Reading a minibinder interface on a helix-turn-helix protein

The starting design is a helical minibinder of 82 residues, modelled against a helix-turn-helix domain-containing protein from Gammaproteobacteria. All structures and binding effects here come from computed models, not measurements.

Target: MSHDSPLPLRLRQARERKGLSQRRLGLNAGLDELSASPRINHYERGRHAPDYSTLSRLAWVLEVPVAFFYAGEDELADWLLLWQEVPQPVRQQTLAELRAHRDEE

Starting design: SEDEEADAIQLSLSDDENDKLNPMLEAIGAVYARAKRGELSPEETRRLVSERMSEARKDLNPKAMQLLEFFLSKYLEEEAAQ

The two are predicted to dock like this:
């Protein structure tokens, strides 16, 4: 098991992508008004992990899938951001093509 | 921006000082939550907040105290604006 979660890095990346301060992110995610900034800072420093309900609210504010926070590889993280924007019919076609490719290998 | 400056100051704090800051902000927030519920008069609220601020000044280094004061001032500004 890895000691280093990608969550701190991914949280900072998503927050910076949206142009939000730590305080604004925490407020938008419903954290207590006075502790919003230091709580986000603790998450981004890896001092404390958010529980799932908090992480889900952060994901919603940042417009990323929750899985994004656990993407250890940059390519996977980027793929997850792109994938959430793909319409369902295109997703189905893409999955079929990937499965067909894997089966031929 | 003021938020970006606060982010930078908070990142410069040691883990120990960051760990002290959160409980102190939470304690002050609890006083204001009681006041919003009508459990405290304005005078009691000011007294209890002053006590927490005095305790924080004893325990926090100047940068952490600056952050605490900044977050409190922003909270009060936003409360006044409703």
């Amino acid at each position: 098991m890895s000691h280093d979660s990608p969550l701190p890095l991914r949280l900072r990346q998503a927050r910076e992508r949206k142009g939000l301060s730590q305080r604004r992110l925490g407020l938008n995610a419903g954290l207590d008004e006075l502790s919003a900034s230091p709580r986000i800072n603790h998450y981004e420093r890896g001092r404390h992990a958010p529980d799932y309900s908090t992480l889900s609210r952060l994901a919603w504010v940042l417009e990323v899938p929750v899985a994004f926070f656990y993407a250890g590889e940059d390519e996977l993280a980027d793929w997850l951001l792109l994938w959430q924007e793909v319409p369902q019919p295109v997703r189905q076609q893409t999955l079929a093509e990937l499965r067909a490719h894997r089966d031929e290998e | 921006s003021e938020d970006e400056e606060a982010d930078a100051i908070q990142l410069s704090l040691s883990d120990d000082e960051n760990d002290k800051l959160n409980p102190m902000l939470e304690a002050i927030g609890a006083v204001y939550a009681r006041a919003k519920r009508g459990e405290l008069s304005p005078e009691e609220t000011r007294r209890l907040v002053s006590e927490r601020m005095s305790e924080a000044r004893k325990d926090l280094n100047p940068k952490a105290m600056q952050l605490l004061e900044f977050f409190l001032s922003k909270y009060l500004e936003e409360e006044a604006a409703q």

On the binder's first helix, Asp3 and Asp7 pair with target Arg23 and Arg15, while Gln10 reaches target Ser37, Pro38 and Asn41. On the second, Asp15 and Asp19 meet target Arg47, and Leu25 rests on target Leu34 and Pro38. The fourth lays Phe71, Leu72 and Tyr75 over the same patch. Each variant mutates the binder and is compared with the parent sequence, the best design so far.

What happens with leucine in place of Phe71?

Prediction: Binding is reduced. The phenylalanine lies against target Arg23, Ser37 and Pro38, and the variant cannot be placed reliably. Leucine may be too small to cover that surface.

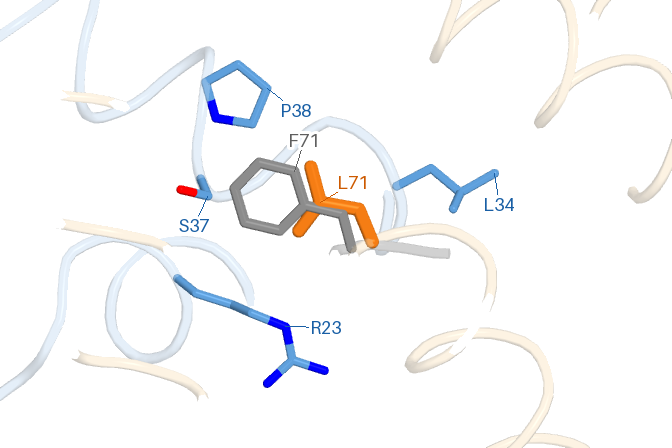
Leucine in place of Phe71 near target Arg23, Ser37 and Pro38, with the old side chain gray, the new one orange and target residues blue. Only one of the repeated predictions is pictured each time, with dashes for its possible hydrogen bonds; only those that persist from model to model count as bonds in the text.

How does serine in place of Asp7 fare?

Prediction: Affinity falls sharply. Asp7 forms a salt bridge with target Arg15 and a hydrogen bond to the backbone of target Gln22. Serine is shorter and uncharged, which may explain why no dependable pose emerges.

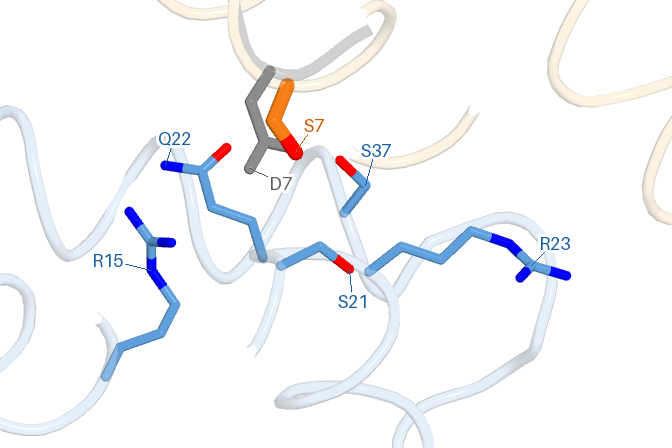
Serine in place of Asp7, with target Arg15 and Gln22.

What about valine in place of Asn22 and isoleucine in place of Leu25?

Prediction: Binding is essentially unchanged. Valine keeps the contact with target Pro38 and packs against target His42, where asparagine made a hydrogen bond. Isoleucine retains target Leu34 and Pro38 and adds Ser35, while binder Glu78 loses its salt bridge to target Arg24. Gains and losses may cancel.

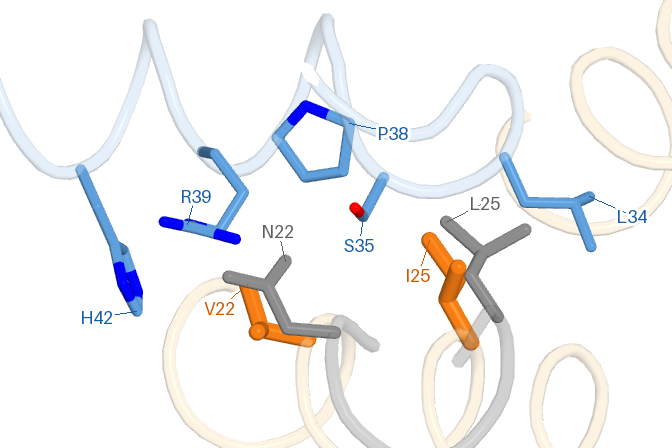
Valine and isoleucine in place of Asn22 and Leu25, with target Leu34, Pro38 and His42.

What follows from phenylalanine in place of Leu25 and arginine in place of Glu79?

Prediction: The modelled interaction gets weaker, and its geometry is uncertain. Arginine removes a like charge near target Glu33, which sounds helpful, but phenylalanine may crowd target Leu34 and Pro38. Their effects cannot be separated.

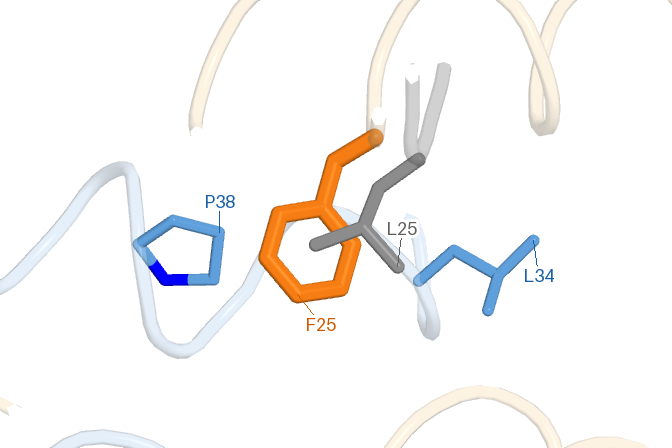
Phenylalanine in place of Leu25, with target Leu34 and Pro38.

How do serine in place of Asp15 and methionine in place of Asn22 compare?

Prediction: The calculation disfavors the pair and settles on no clear arrangement. Serine cannot reproduce the salt bridges to target Arg45 and Arg47, and methionine is a poor substitute in the hydrogen bond to target His42. Either could matter.

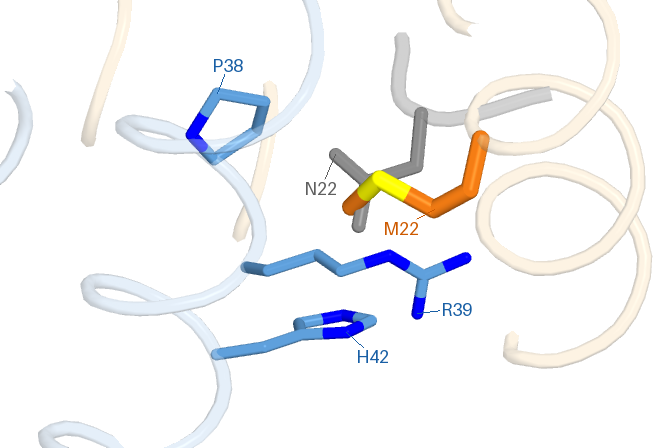
Methionine in place of Asn22, with target Pro38 and His42.

What about glutamine in place of Leu25, with phenylalanine in place of both Leu72 and Tyr75?

Prediction: Binding is greatly reduced, leaving no trustworthy pose. All the original side chains touch target Leu34. Adding a polar amide and reshaping its neighbours may spoil this hydrophobic cluster.

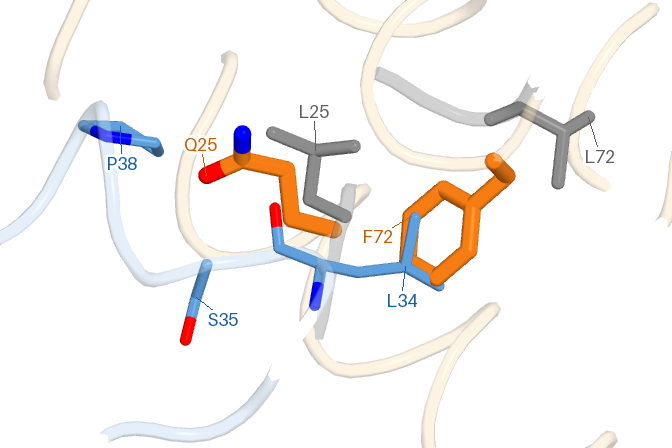
Glutamine and phenylalanine in place of Leu25 and Leu72, overlaid on the parent pose by target Leu34 and Pro38.

What does aspartate in place of Gln10 do?

Prediction: Affinity drops steeply, and the placement becomes unreliable. Gln10 hydrogen-bonds to target Ser37 and packs against Pro38 and Asn41. Aspartate probably lacks the reach and puts a charge against uncharged residues.

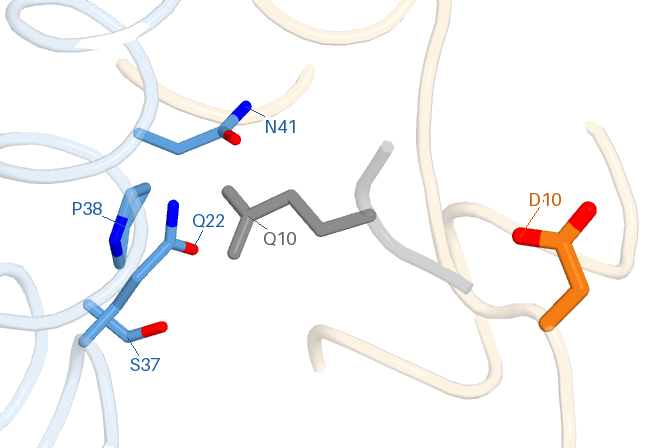
Aspartate in place of Gln10, overlaid on the parent pose by target Ser37, Pro38 and Asn41.

How do alanine in place of Gln10 and methionine in place of Asp19 fare?

Prediction: The interaction gets much weaker, with no well-defined complex. Alanine gives up the reach toward target Ser37, and methionine lacks the carboxylate that engages target His42 and Arg47. Both losses could contribute.

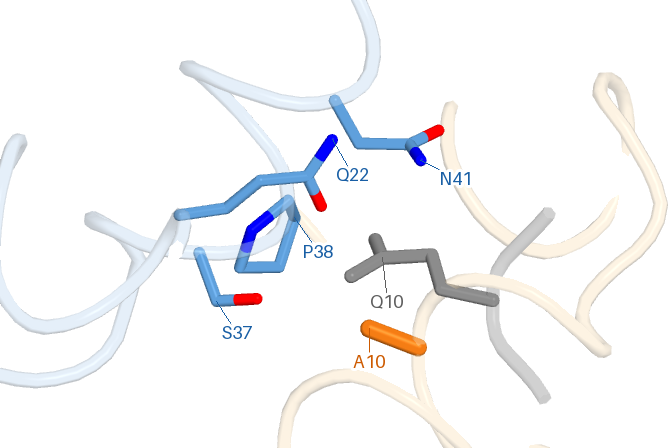
Alanine in place of Gln10, with target Ser37, Pro38 and Asn41.

What happens with phenylalanine in place of Asp7?

Prediction: This severely impairs binding, and the model cannot dock the variant with confidence. Like serine, the ring cannot form a salt bridge with target Arg15. Small and large neutral replacements both fare badly, suggesting that the charge matters.

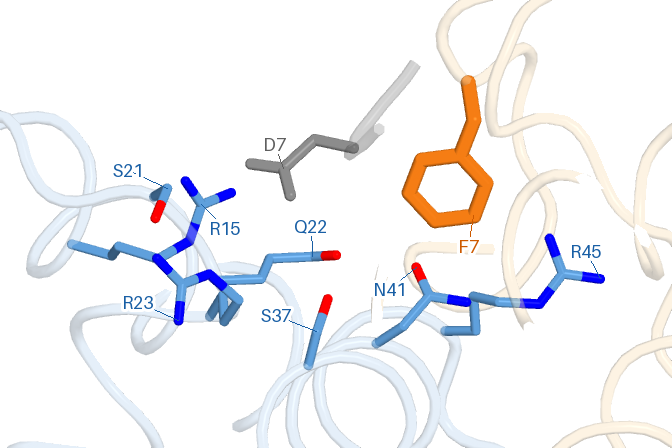
Phenylalanine in place of Asp7, overlaid on the parent pose by target Arg15 and Gln22.

And aspartate in place of Leu25?

Prediction: The mutation is strongly disfavored, and no firm pose results. Leucine sits against nonpolar target Leu34 and Pro38, where a carboxylate would probably shed water without gaining a partner.

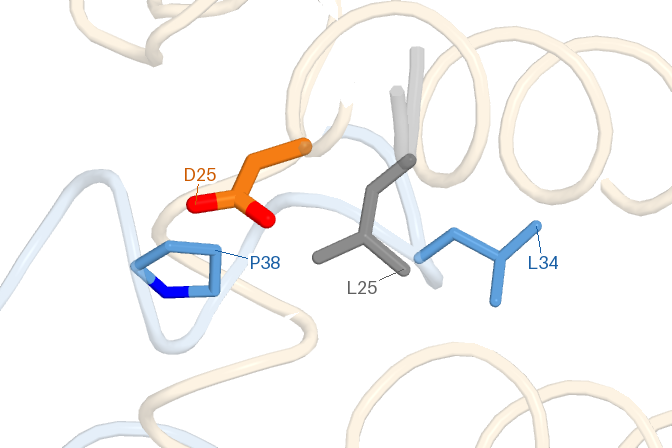
Aspartate in place of Leu25, overlaid on the parent pose by target Leu34 and Pro38.

What comes of alanine in place of Leu25 and tryptophan in place of Phe71?

Prediction: Binding is greatly improved, and this becomes the parent sequence. Alanine only grazes target Leu34 and Pro38. Tryptophan covers target Ser37 and Pro38, leaving Arg23 to binder Phe70. Binder Asp3 trades target Ser21 for a salt bridge to Arg24, and binder Asn22 takes over from Asn18 in hydrogen bonding to target Asn41. Alanine may make room for the larger ring, but neither mutation is tested alone.

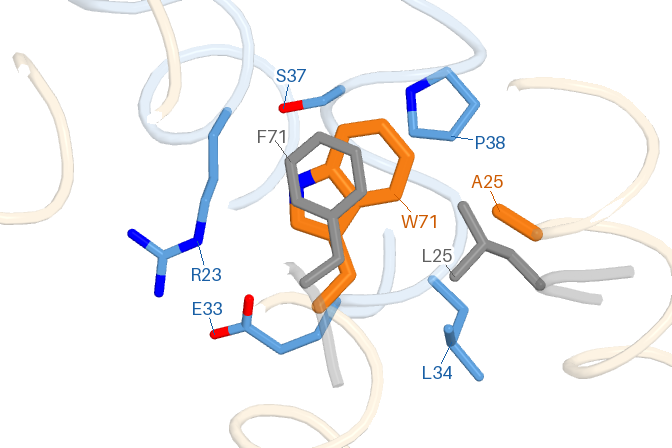
Alanine and tryptophan in place of Leu25 and Phe71, with target Leu34, Ser37 and Pro38.

What about tyrosine in place of Asn18, glutamine in place of Glu26 and isoleucine in place of Trp71?

Prediction: Affinity falls a long way, and the pose is unresolved. Asn18 is only marginally near target Asn41 and Arg45, whereas Glu26 and Trp71 both rest on target Pro38. Losing the ring is a plausible cause, given the earlier leucine result, though it is not isolated.

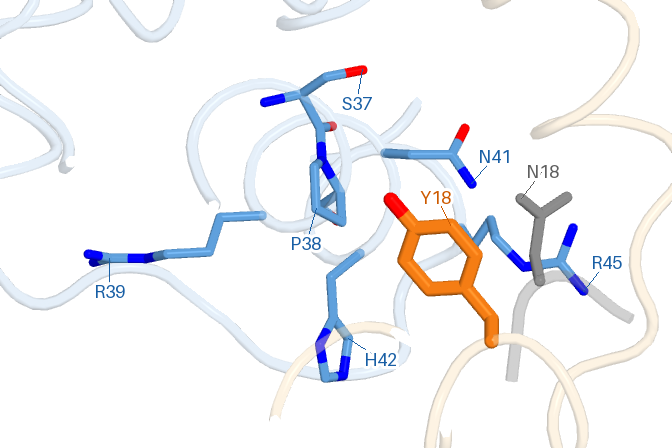
Tyrosine in place of Asn18, with target Asn41 and Arg45.

How do tyrosine in place of Leu11, glutamate in place of Asp15 and tryptophan in place of Tyr75 fare?

Prediction: Binding is reduced. Where leucine hardly reached target Gln22, tyrosine packs on Arg12 and Gln22 and hydrogen-bonds to Gln22 and Glu44. However, Glu15 keeps target Arg47 but loses Arg45, Trp75 loses target Asp32, and binder Asp3 and Phe70 let go of target Arg24 and Arg23. The losses apparently outweigh the additions.

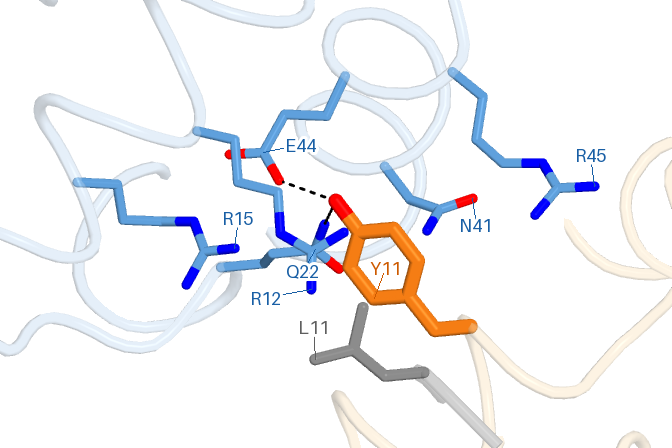
Tyrosine in place of Leu11, with target Arg12, Gln22 and Glu44.

What does lysine in place of Asn18 do?

Prediction: Affinity rises, and the mutation joins the parent sequence. Asparagine made little contact, and lysine lands near the like charges of target Arg12 and Arg15, which does not explain a gain. The benefit may come from a shift in pose, which gives binder Asp7 salt bridges to target Arg23 and Arg24, although binder Asp19 loses target Arg47.

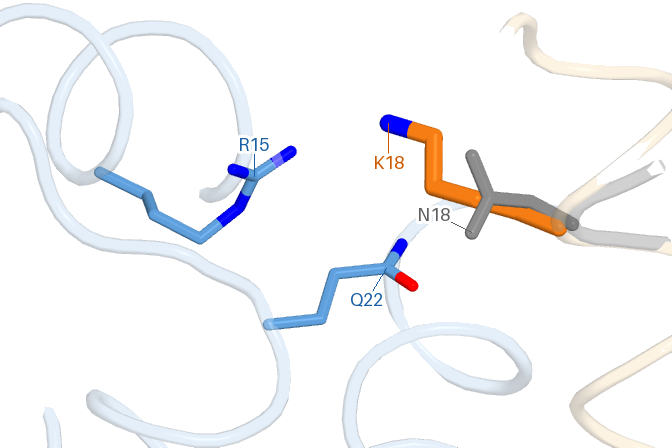
Lysine in place of Asn18 near target Arg15 and Gln22, with the old binder overlaid on the new pose.

What follows from tyrosine in place of Gln10, isoleucine in place of Val31 and lysine in place of Glu78?

Prediction: The interaction gets stronger, and all three mutations are carried forward. Tyrosine exchanges glutamine's hydrogen bonds around target Ser21 and Ser37 for packing on Ser37 and Asn41. Lys78 forms a salt bridge with target Glu33, where glutamate had no steady partner, while position 31 has no lasting contact before or after. Binder Asp19 regains target Arg47, and Asp7 leaves target Arg23 and Arg24 for Ser21. The ring and the new charge pair may both help.

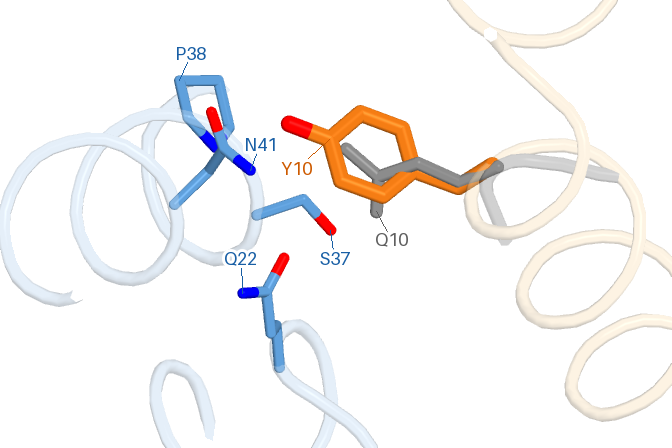
Tyrosine in place of Gln10 near target Ser37 and Asn41, with the old binder overlaid on the new pose.

How does glutamate in place of Asp19 compare?

Prediction: Binding is sharply reduced. Aspartate bridges target Arg45 and Arg47, but glutamate holds only Arg47. Binder Asp15 and Glu26 also lose their packing on target Arg45 and Pro38. With the charge conserved, length appears to be the problem.

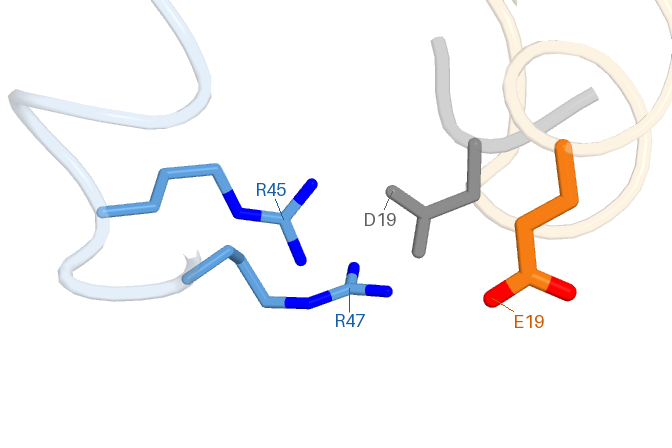
Glutamate in place of Asp19, with target Arg45 and Arg47.

What happens with phenylalanine in place of Tyr75?

Prediction: Affinity stays about level, so the parent sequence stands. Either ring packs against target Asp32 and Leu34, although binder Tyr32 loses touch with Leu34. The hydroxyl seems dispensable.

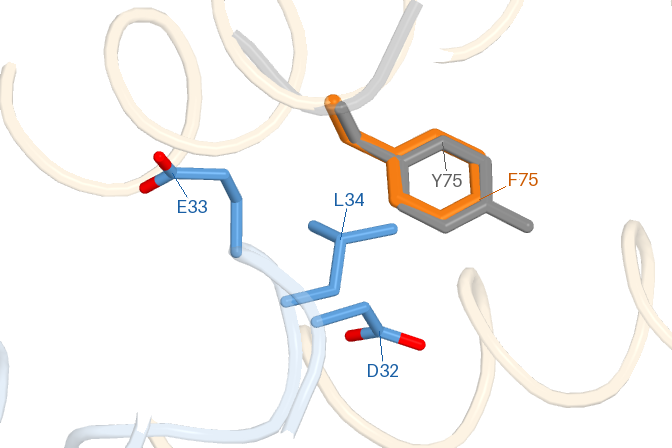
Phenylalanine in place of Tyr75, with target Asp32 and Leu34.

What about glutamine in place of Tyr10, arginine in place of Lys74 and histidine in place of Tyr75?

Prediction: The combination impairs binding. Glutamine recovers its hydrogen bonds but gives up the packing on target Ser37 and Asn41. Arginine keeps target Glu33 while nearing the like charge of Arg23, and histidine keeps target Leu34 but loses Asp32. Binder Asp19 also loses target Arg47. Reduced aromatic packing may contribute.

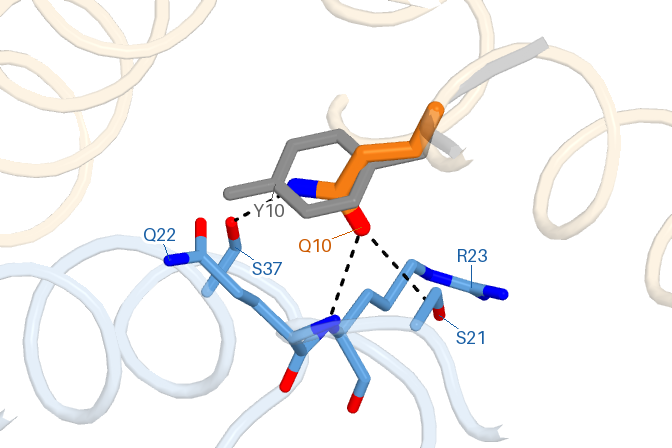
Glutamine in place of Tyr10 near target Ser21 and Ser37, with the old binder overlaid on the new pose.

What does arginine in place of Lys74 do alone?

Prediction: The calculation is indifferent, and lysine stays. Both side chains pack on target Glu33, and arginine's approach to target Arg23 seems to cost little. This points to the other mutations as the source of the previous variant's decline.

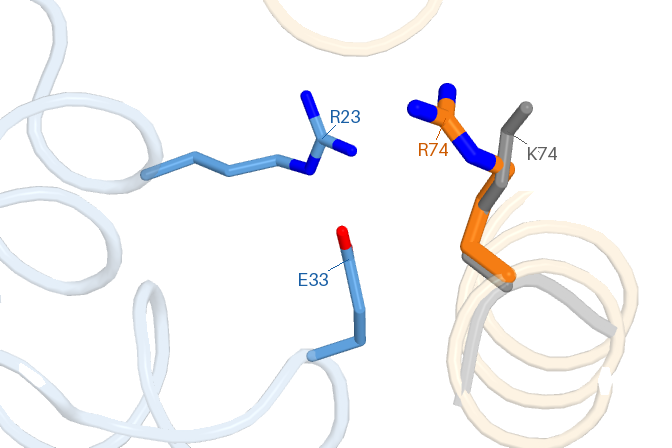
Arginine in place of Lys74, with target Arg23 and Glu33.

The best design carries Tyr10, Lys18, Ala25, Ile31, Trp71 and Lys78. It has a confidently modelled interface and far better predicted binding than the start.

Final design: SEDEEADAIYLSLSDDEKDKLNPMAEAIGAIYARAKRGELSPEETRRLVSERMSEARKDLNPKAMQLLEFWLSKYLEKEAAQ

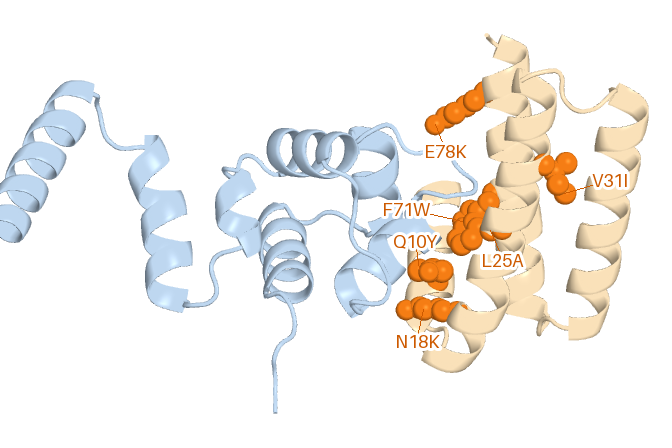
The final complex, with the target pale blue, the binder pale orange and side chains that differ from the start as orange spheres.

The predictions favor acidic binder residues facing the target's arginines: Asp3 at Arg23 and Arg24, Asp15 at Arg45, and Asp19 at Arg45 and Arg47. They also favor keeping Asp7, which ends beside target Ser21. Across target Ser37, Pro38 and Asn41, they favor broad rings, Tyr10 and Trp71, with a small Ala25 alongside and Asn22 and Glu26 hydrogen-bonding to target Asn41 and His42. Target Leu34 suits Leu72 and tyrosine or phenylalanine at 75, while target Glu33 suits Lys78 and either lysine or arginine at 74. Lys18 is favored too, perhaps through the pose it produces.

The calculations argue against neutral residues at binder position 7, short ones at 10, a longer acid at 19, a negative charge at 25 and aliphatic side chains at 71.